Client: The target is the arginine repressor from Xanthomonadales, with this sequence: MARTAADLDQTLLELISNDRISDQFELQAALAKAGKVVSQPTLSRHLTRLGISKRNGRYAPPGDGSPGATAVLSAPPNLIVLRTKPGFANAVAAVLDHQPLPGQAGTIAGDDTVFIALREGHALQTLIDAARLRFLDEP

The starting minibinder is: MTKKERRALILGLRAKSSENFAAEYEEYKKYAKENGVDEKKINKRANKIADKYFGYYSDDDDEEKIEEQLDKLDKVIEKLQ

Computed backbone of the complex, before any changes:
């Protein structure tokens, strides 16, 4: 019923706000423990409708204040490029200054773009993977 | 992968795609515990497989698309048998 769907949505938002939940199987189990039994396809539709995405290794509602990227691109041999919404590159760079990625040598931020230089002796793919995990929205 | 791990993976995948998740999840957990299977390892593998089919939906996706993905996952489960 419509009231039951609203109860599921409310429970889902409470769970992701109170706990660090990192995948849909874990979320399904937490929902079932709270009396809300759903399949993964059903859960995925609710996450999409509510604008919930995974970023920084956990599910979060839209507009949670964390800076994000719209794309992470490689520029071999030793750069990666993060695309951001206009005006948000500096916020992403600030996160990188406080918590450097593996092999991060330095960053340059424009308006919608951040370059991250790879330190000698580090793997570009490791830097790419870490940037994607931290800054891209995931299902 | 051992035979017991493969069976646990099948049970986990079936539970994830089921509208009866709670009961099937308990069966999966019971099987893993009784057979000494590392549940965390299997959960991670099951998530990775299922996310290929159910990890992202747009507002434009319809029930026919979801049924196609369920059919594809069913075929993966059959091959694991």
């Amino acid at each position: 019923m419509a009231r039951t769907a609203a109860d599921l949505d409310q429970t889902l938002l409470e769970l992701i706000s109170n706990d660090r939940i990192s995948d849909q199987f874990e979320l399904q189990a937490a929902l079932a423990k709270a009396g809300k039994v759903v399949s993964q396809p059903t859960l995925s539709r609710h996450l999409t409708r509510l604008g919930i995405s995974k970023r920084n290794g956990r599910y979060a509602p839209p507009g949670d204040g964390s800076p994000g990227a719209t794309a992470v691109l490689s520029a071999p041999p030793n750069l990666i490029v993060l695309r951001t919404k206009p005006g948000f590159a500096n916020a992403v760079a600030a996160v990188l200054d406080h918590q450097p990625l593996p092999g991060q040598a330095g960053t340059i931020a424009g308006d919608d773009t951040v370059f991250i230089a790879l330190r000698e002796g580090h793997a570009l793919q490791t830097l790419i993977d870490a940037a994607r995990l931290r800054f891209l929205d995931e299902p | 992968m051992t035979k017991k791990e493969r069976r646990a993976l099948i049970l986990g995948l079936r539970a994830k795609s089921s509208e009866n998740f709670a009961a099937e999840y308990e069966e999966y957990k019971k099987y893993a515990k009784e057979n000494g299977v590392d549940e965390k390892k299997i959960n991670k593998r099951a998530n990775k497989i299922a996310d290929k089919y159910f990890g992202y939906y747009s507002d434009d996706d319809d029930e026919e698309k979801i049924e196609e993905q369920l059919d594809k996952l069913d075929k993966v489960i059959e091959k694991l048998q």

Consultant: All structures and binding changes discussed here are a computational model's predictions, not experimental observations.

Client: The first step is N43E, in the binder's third helix. What happens?

Consultant: It is predicted to bind better and becomes the template, the best design so far. Glu43 rests against the target's Phe25, as asparagine does. Elsewhere, the binder's Tyr57 gains contact with the target's Arg45, while its Tyr28 loses Phe25. The added charge has no evident partner, so the cause is unclear.

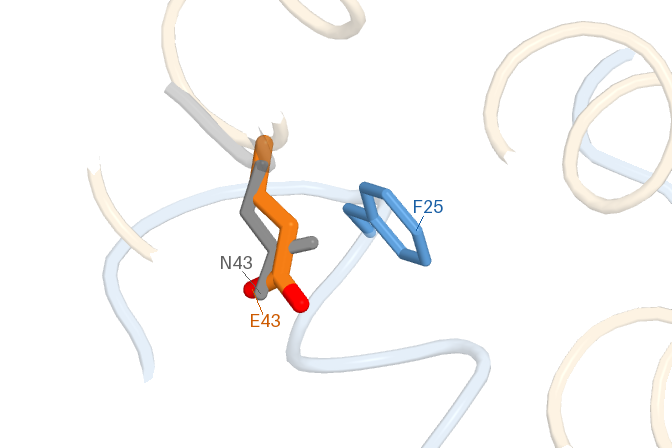
N43E beside the target's Phe25, with the old side chain gray, the new one orange and target residues blue. Throughout, dashed lines are the polar contacts of just the one model drawn; only those that persist from model to model count as bonds in the text.

Client: What about A50G, further along that helix?

Consultant: Computed binding goes up, and the mutation joins the template. Both alanine and glycine only graze the target's Gln40. The binder's Tyr28 regains Phe25, and its Asn47 trades packing against Phe25 for a hydrogen bond to that residue's backbone. Glycine usually costs helix stability, but losing the methyl group may let this helix settle more snugly.

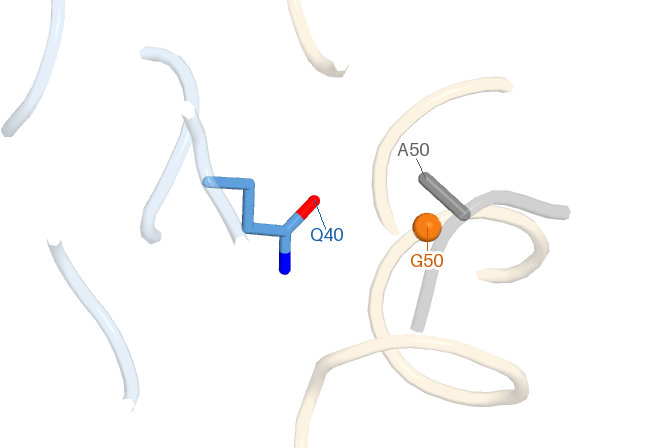
A50G near the target's Gln40.

Client: And S18R, in the loop after the first helix?

Consultant: It ranks far worse. Ser18 lightly brushes the target's Val38 and Ser39, whereas the arginine variant has no reliable predicted placement. A long, charged side chain may not fit there.

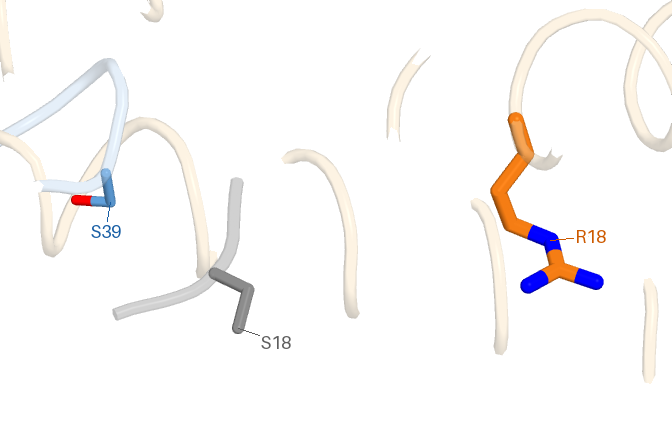
S18R overlaid on the template's pose, near the target's Ser39.

Client: How does F54I fare, at the end of the third helix?

Consultant: Computed binding drops sharply. Phe54 lies against the target's Gln40 and Pro41, and its backbone hydrogen-bonds to Ser44. With isoleucine, the model cannot settle on a complex. Isoleucine is also hydrophobic, so its shorter shape, branched near the backbone, may be the problem.

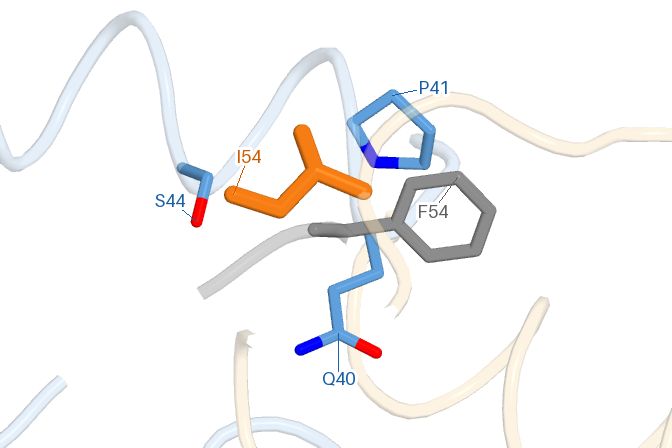
F54I overlaid on the template's pose, with the target's Gln40, Pro41 and Ser44.

Client: What does E43S do?

Consultant: It ranks about the same, so Glu43 stays. Serine still meets the target's Phe25. The binder's Asn47 exchanges its hydrogen bond to Asp23 for one to the Gln24 backbone and regains packing with Phe25, while its Gly55 backbone bonds to Ser44. Position 43 apparently needs neither length nor negative charge.

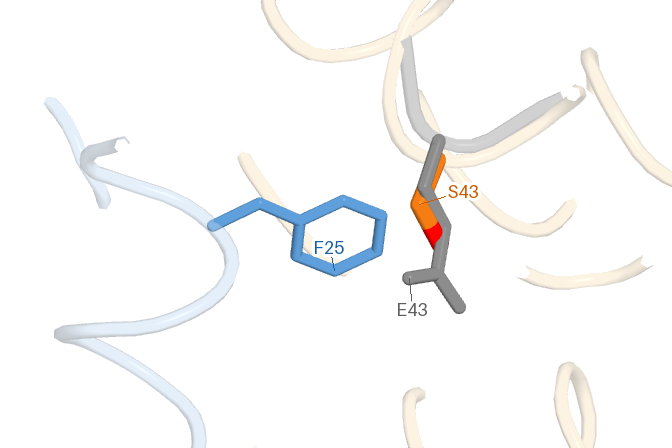
E43S beside the target's Phe25.

Client: And F21M, in the second helix?

Consultant: That is far inferior by the score. Phe21 nestles among Phe25, Gln28, Ala29 and Ala32 on a target helix, and the methionine variant cannot be placed with confidence. A broad, rigid ring probably covers this largely nonpolar patch in a way a slender chain cannot.

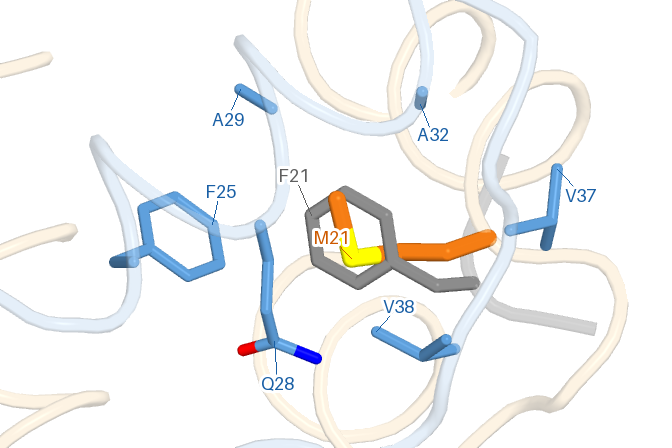
F21M with the target's Phe25, Gln28, Ala29, Ala32, Val37 and Val38.

Client: What comes of F54Y?

Consultant: It is predicted to bind worse. Tyrosine keeps phenylalanine's contacts with the target's Gln40 and Pro41 and the backbone bond to Ser44, so the contacts don't explain the decline. Perhaps the hydroxyl adds bulk and polarity without finding a partner.

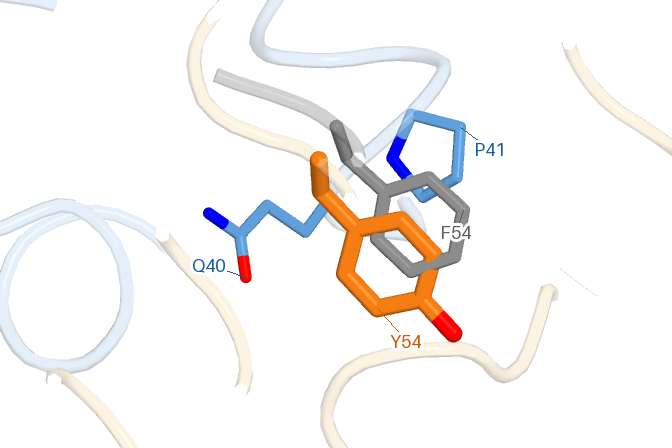
F54Y against the target's Gln40 and Pro41.

Client: What about G12L, in the first helix?

Consultant: It ranks much worse. Gly12 sits just within reach of the target's Phe25, and leucine leaves the binding arrangement uncertain. The absence of a side chain may be what leaves room for that ring.

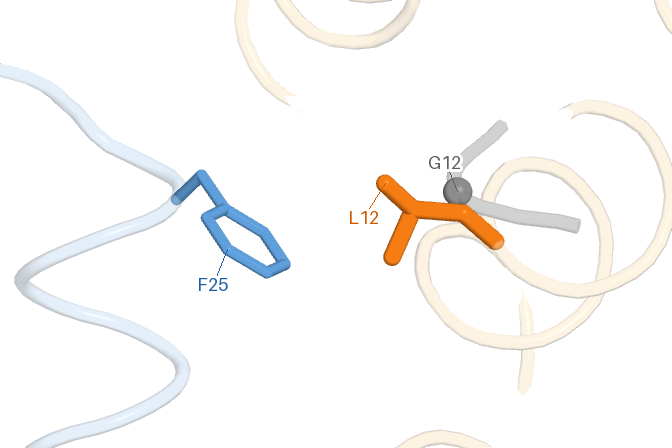
G12L near the target's Phe25.

Client: How about F54M?

Consultant: This one is superior by the score and becomes the template. Met54 preserves the contacts with the target's Gln40, Pro41 and Ser44, and the following binder loop adjusts. The Gly55 backbone bonds to Gln24, Tyr57 swaps packing against Ser44 for a backbone hydrogen bond to it, and Ser58 reaches Thr48. A flexible, unbranched chain may fit here more easily than isoleucine or either ring, letting the loop lie closer.

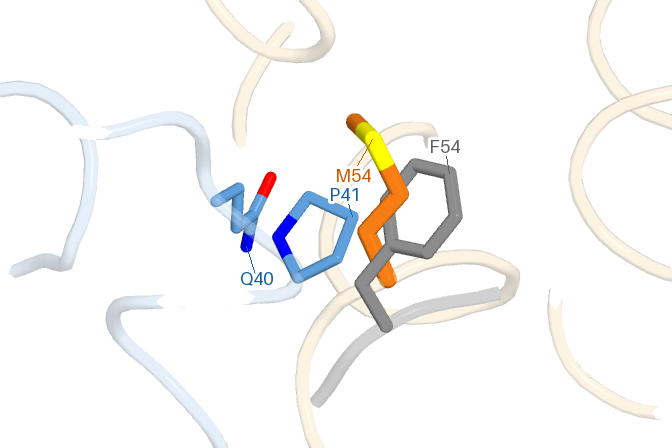
F54M against the target's Gln40 and Pro41.

Client: And L70W, in the fourth helix?

Consultant: Computed binding goes down steeply. Tryptophan presses against the target's Pro41, which leucine only skims, and the binder's Gly50 backbone gains a bond to Gln40. But the binder's Ala46 loses Phe25, Asp51 loses its hydrogen bond to Gln40, and Met54 loses its backbone bond to Ser44. The large ring seems to displace the third helix.

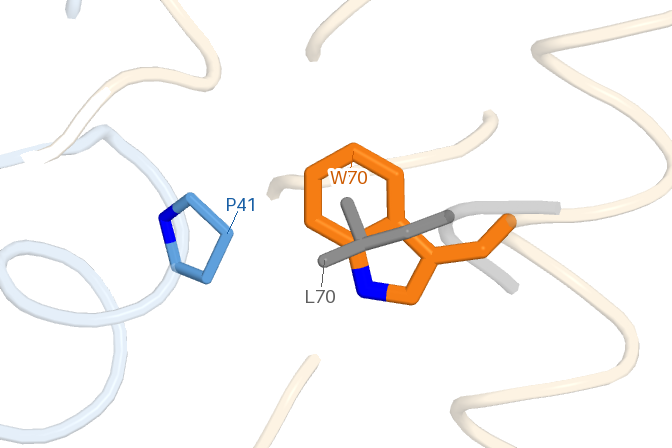
L70W beside the target's Pro41.

Client: What happens with G50H?

Consultant: It is predicted to bind far worse. Unlike glycine, histidine lies against the target's Gln40 and hydrogen-bonds to it. However, the binder's Lys16 trades a hydrogen bond to Gln40 for simple packing, Asp51 loses its bond, and Met54 loses contact with that glutamine. Histidine appears to crowd out better partners, consistent with glycine outranking alanine here.

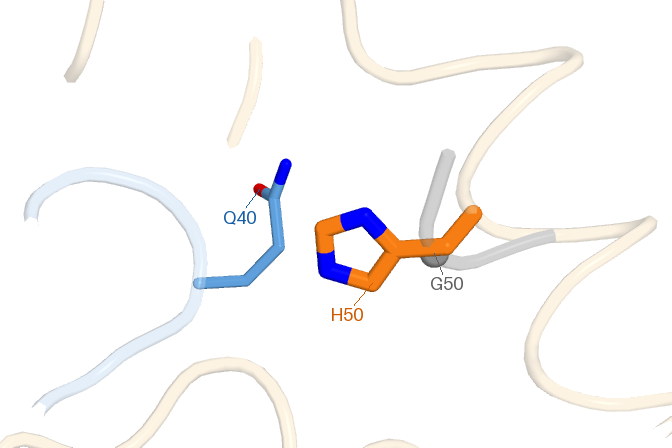
G50H beside the target's Gln40.

Client: And S17Y, at the end of the first helix?

Consultant: It ranks worse. Serine has only a glancing contact with the target's Ser39, while tyrosine reaches Gln40 and Pro41. The binder's Lys16 again swaps a Gln40 hydrogen bond for packing, Tyr28 loses Phe25, and Asn47 loses its bond to the Phe25 backbone. Tyr57 regains packing with Ser44, but the new contacts apparently don't repay the disruption.

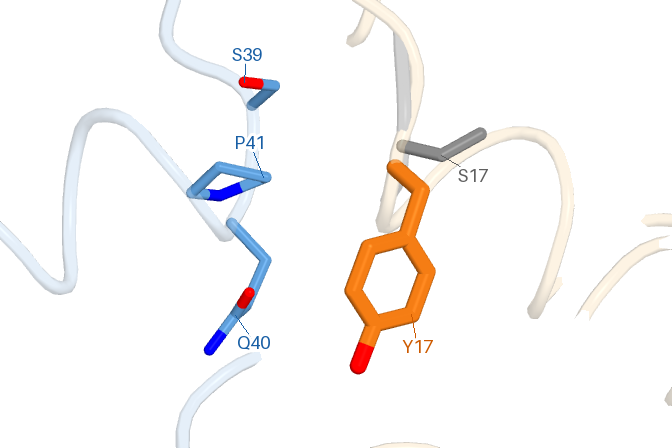
S17Y with the target's Ser39, Gln40 and Pro41.

Client: What does the loop mutation E19D do?

Consultant: Computed binding is essentially unchanged, and the template keeps Glu19. Glutamate hydrogen-bonds to the target's Ser39 and Thr42, whereas the shorter aspartate merely skirts Val37 and Ser39. Those bonds seem to add little, perhaps because water can replace them.

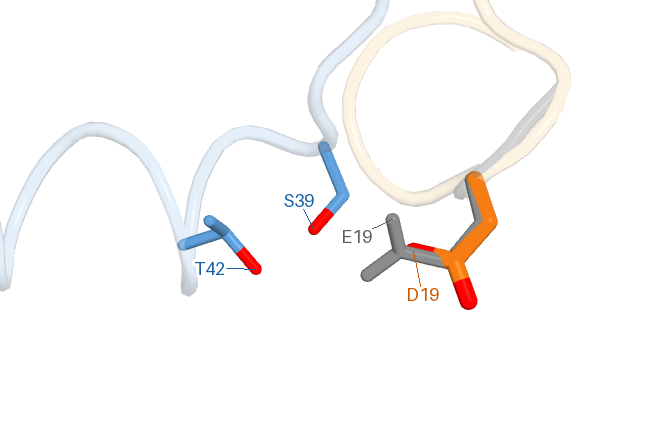
E19D near the target's Ser39 and Thr42.

Client: What about reversing a charge with E43K?

Consultant: It is about level by the score and isn't adopted. Lysine leans on the target's Phe25 as glutamate does, though the binder's Tyr28 loses that ring. This argues against negative charge as the source of the N43E gain.

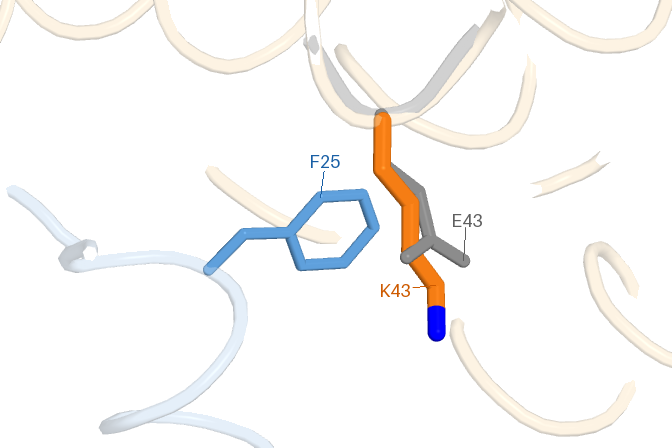
E43K beside the target's Phe25.

Client: How does K16A, in the first helix, turn out?

Consultant: It is greatly inferior by the score. Lys16 lies along the target's Phe25 and hydrogen-bonds to Gln40, while its backbone bonds to Gln28 and the Gln40 backbone. Alanine yields no dependable complex. It could make the same backbone bonds in principle, so the loss likely comes from removing lysine's long hydrocarbon stem and polar tip.

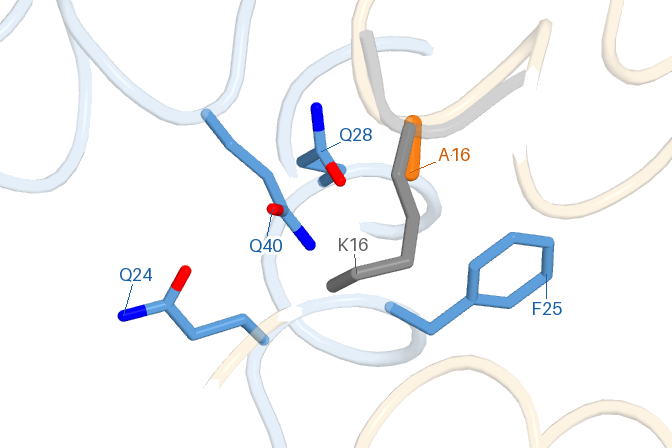
K16A with the target's Gln24, Phe25, Gln28 and Gln40.

Client: And E43D?

Consultant: It is predicted to bind about as well, so Glu43 remains. Aspartate keeps the contact with the target's Phe25, and nothing else shifts. With serine, lysine and aspartate all matching glutamate, asparagine's poorer showing remains unexplained.

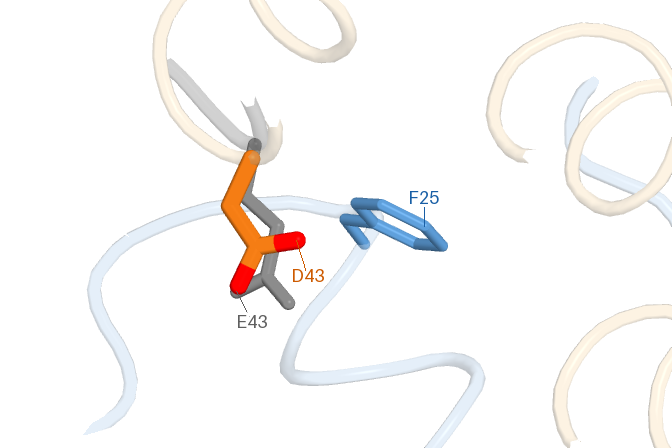
E43D beside the target's Phe25.

Client: What about N20E, just before the second helix?

Consultant: The ranking hardly moves, and Asn20 stays. Both side chains have only marginal contact with the target's Val37, so this loop position probably contributes little.

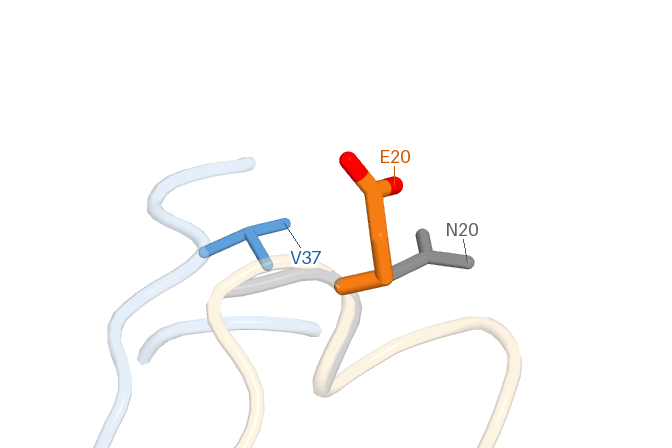
N20E near the target's Val37.

Client: And Y56L, in the loop after the third helix?

Consultant: Computed binding goes down. Tyr56 rests on the target's Pro139, while leucine loses that contact and only brushes Ser44. The binder's Gly55 also loses its bond to Gln24, and Ser58 comes away from Thr48. Aromatic rings pair well with proline, and this pairing may steady the loop.

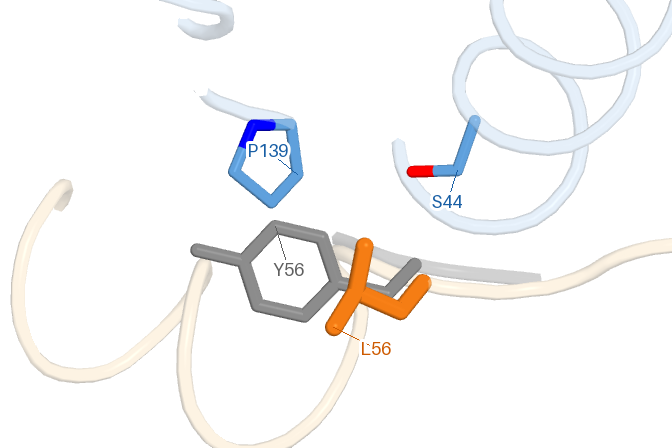
Y56L with the target's Ser44 and Pro139.

Client: Which design is best overall?

Consultant: The template carrying N43E, A50G and F54M. It ranks far better than the start, and its interface is predicted with confidence. Its sequence is: MTKKERRALILGLRAKSSENFAAEYEEYKKYAKENGVDEKKIEKRANKIGDKYMGYYSDDDDEEKIEEQLDKLDKVIEKLQ

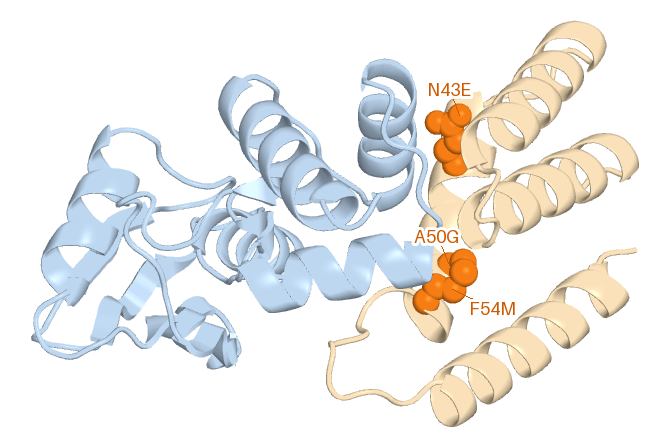
The final complex, with the target pale blue, the binder pale orange and the side chains that differ from the start as orange spheres.

Client: So what does this target want from a binder?

Consultant: The predictions favor close packing around the target's Phe25 and an undisturbed set of hydrogen bonds around its Gln40. On the binder, that means an aromatic ring at 21, joined around Phe25 by Tyr25 and Tyr28, and a long, polar-tipped lysine at 16 that reaches both target residues. Asn47 and Asp51 supply hydrogen bonds to Asp23 and Gln40 respectively, though neither is varied here.

Against the target's Pro41, the predictions favor flexible methionine at binder position 54 over isoleucine or a ring. The following loop does better with tyrosine than leucine at 56, and extends along the target's Ser44 and Thr48 to a salt bridge between the binder's Asp59 and the target's Arg49.

Binder positions 19, 20 and 43 tolerate polar substitutions, although asparagine at 43 ranks lower. The thing to avoid is extra bulk where the binder only just meets the target: the predictions favor glycine at 12 and 50, serine at 17 and 18, and leucine over tryptophan at 70. A larger side chain can add a contact of its own and still lower computed binding, apparently by disturbing its neighbors.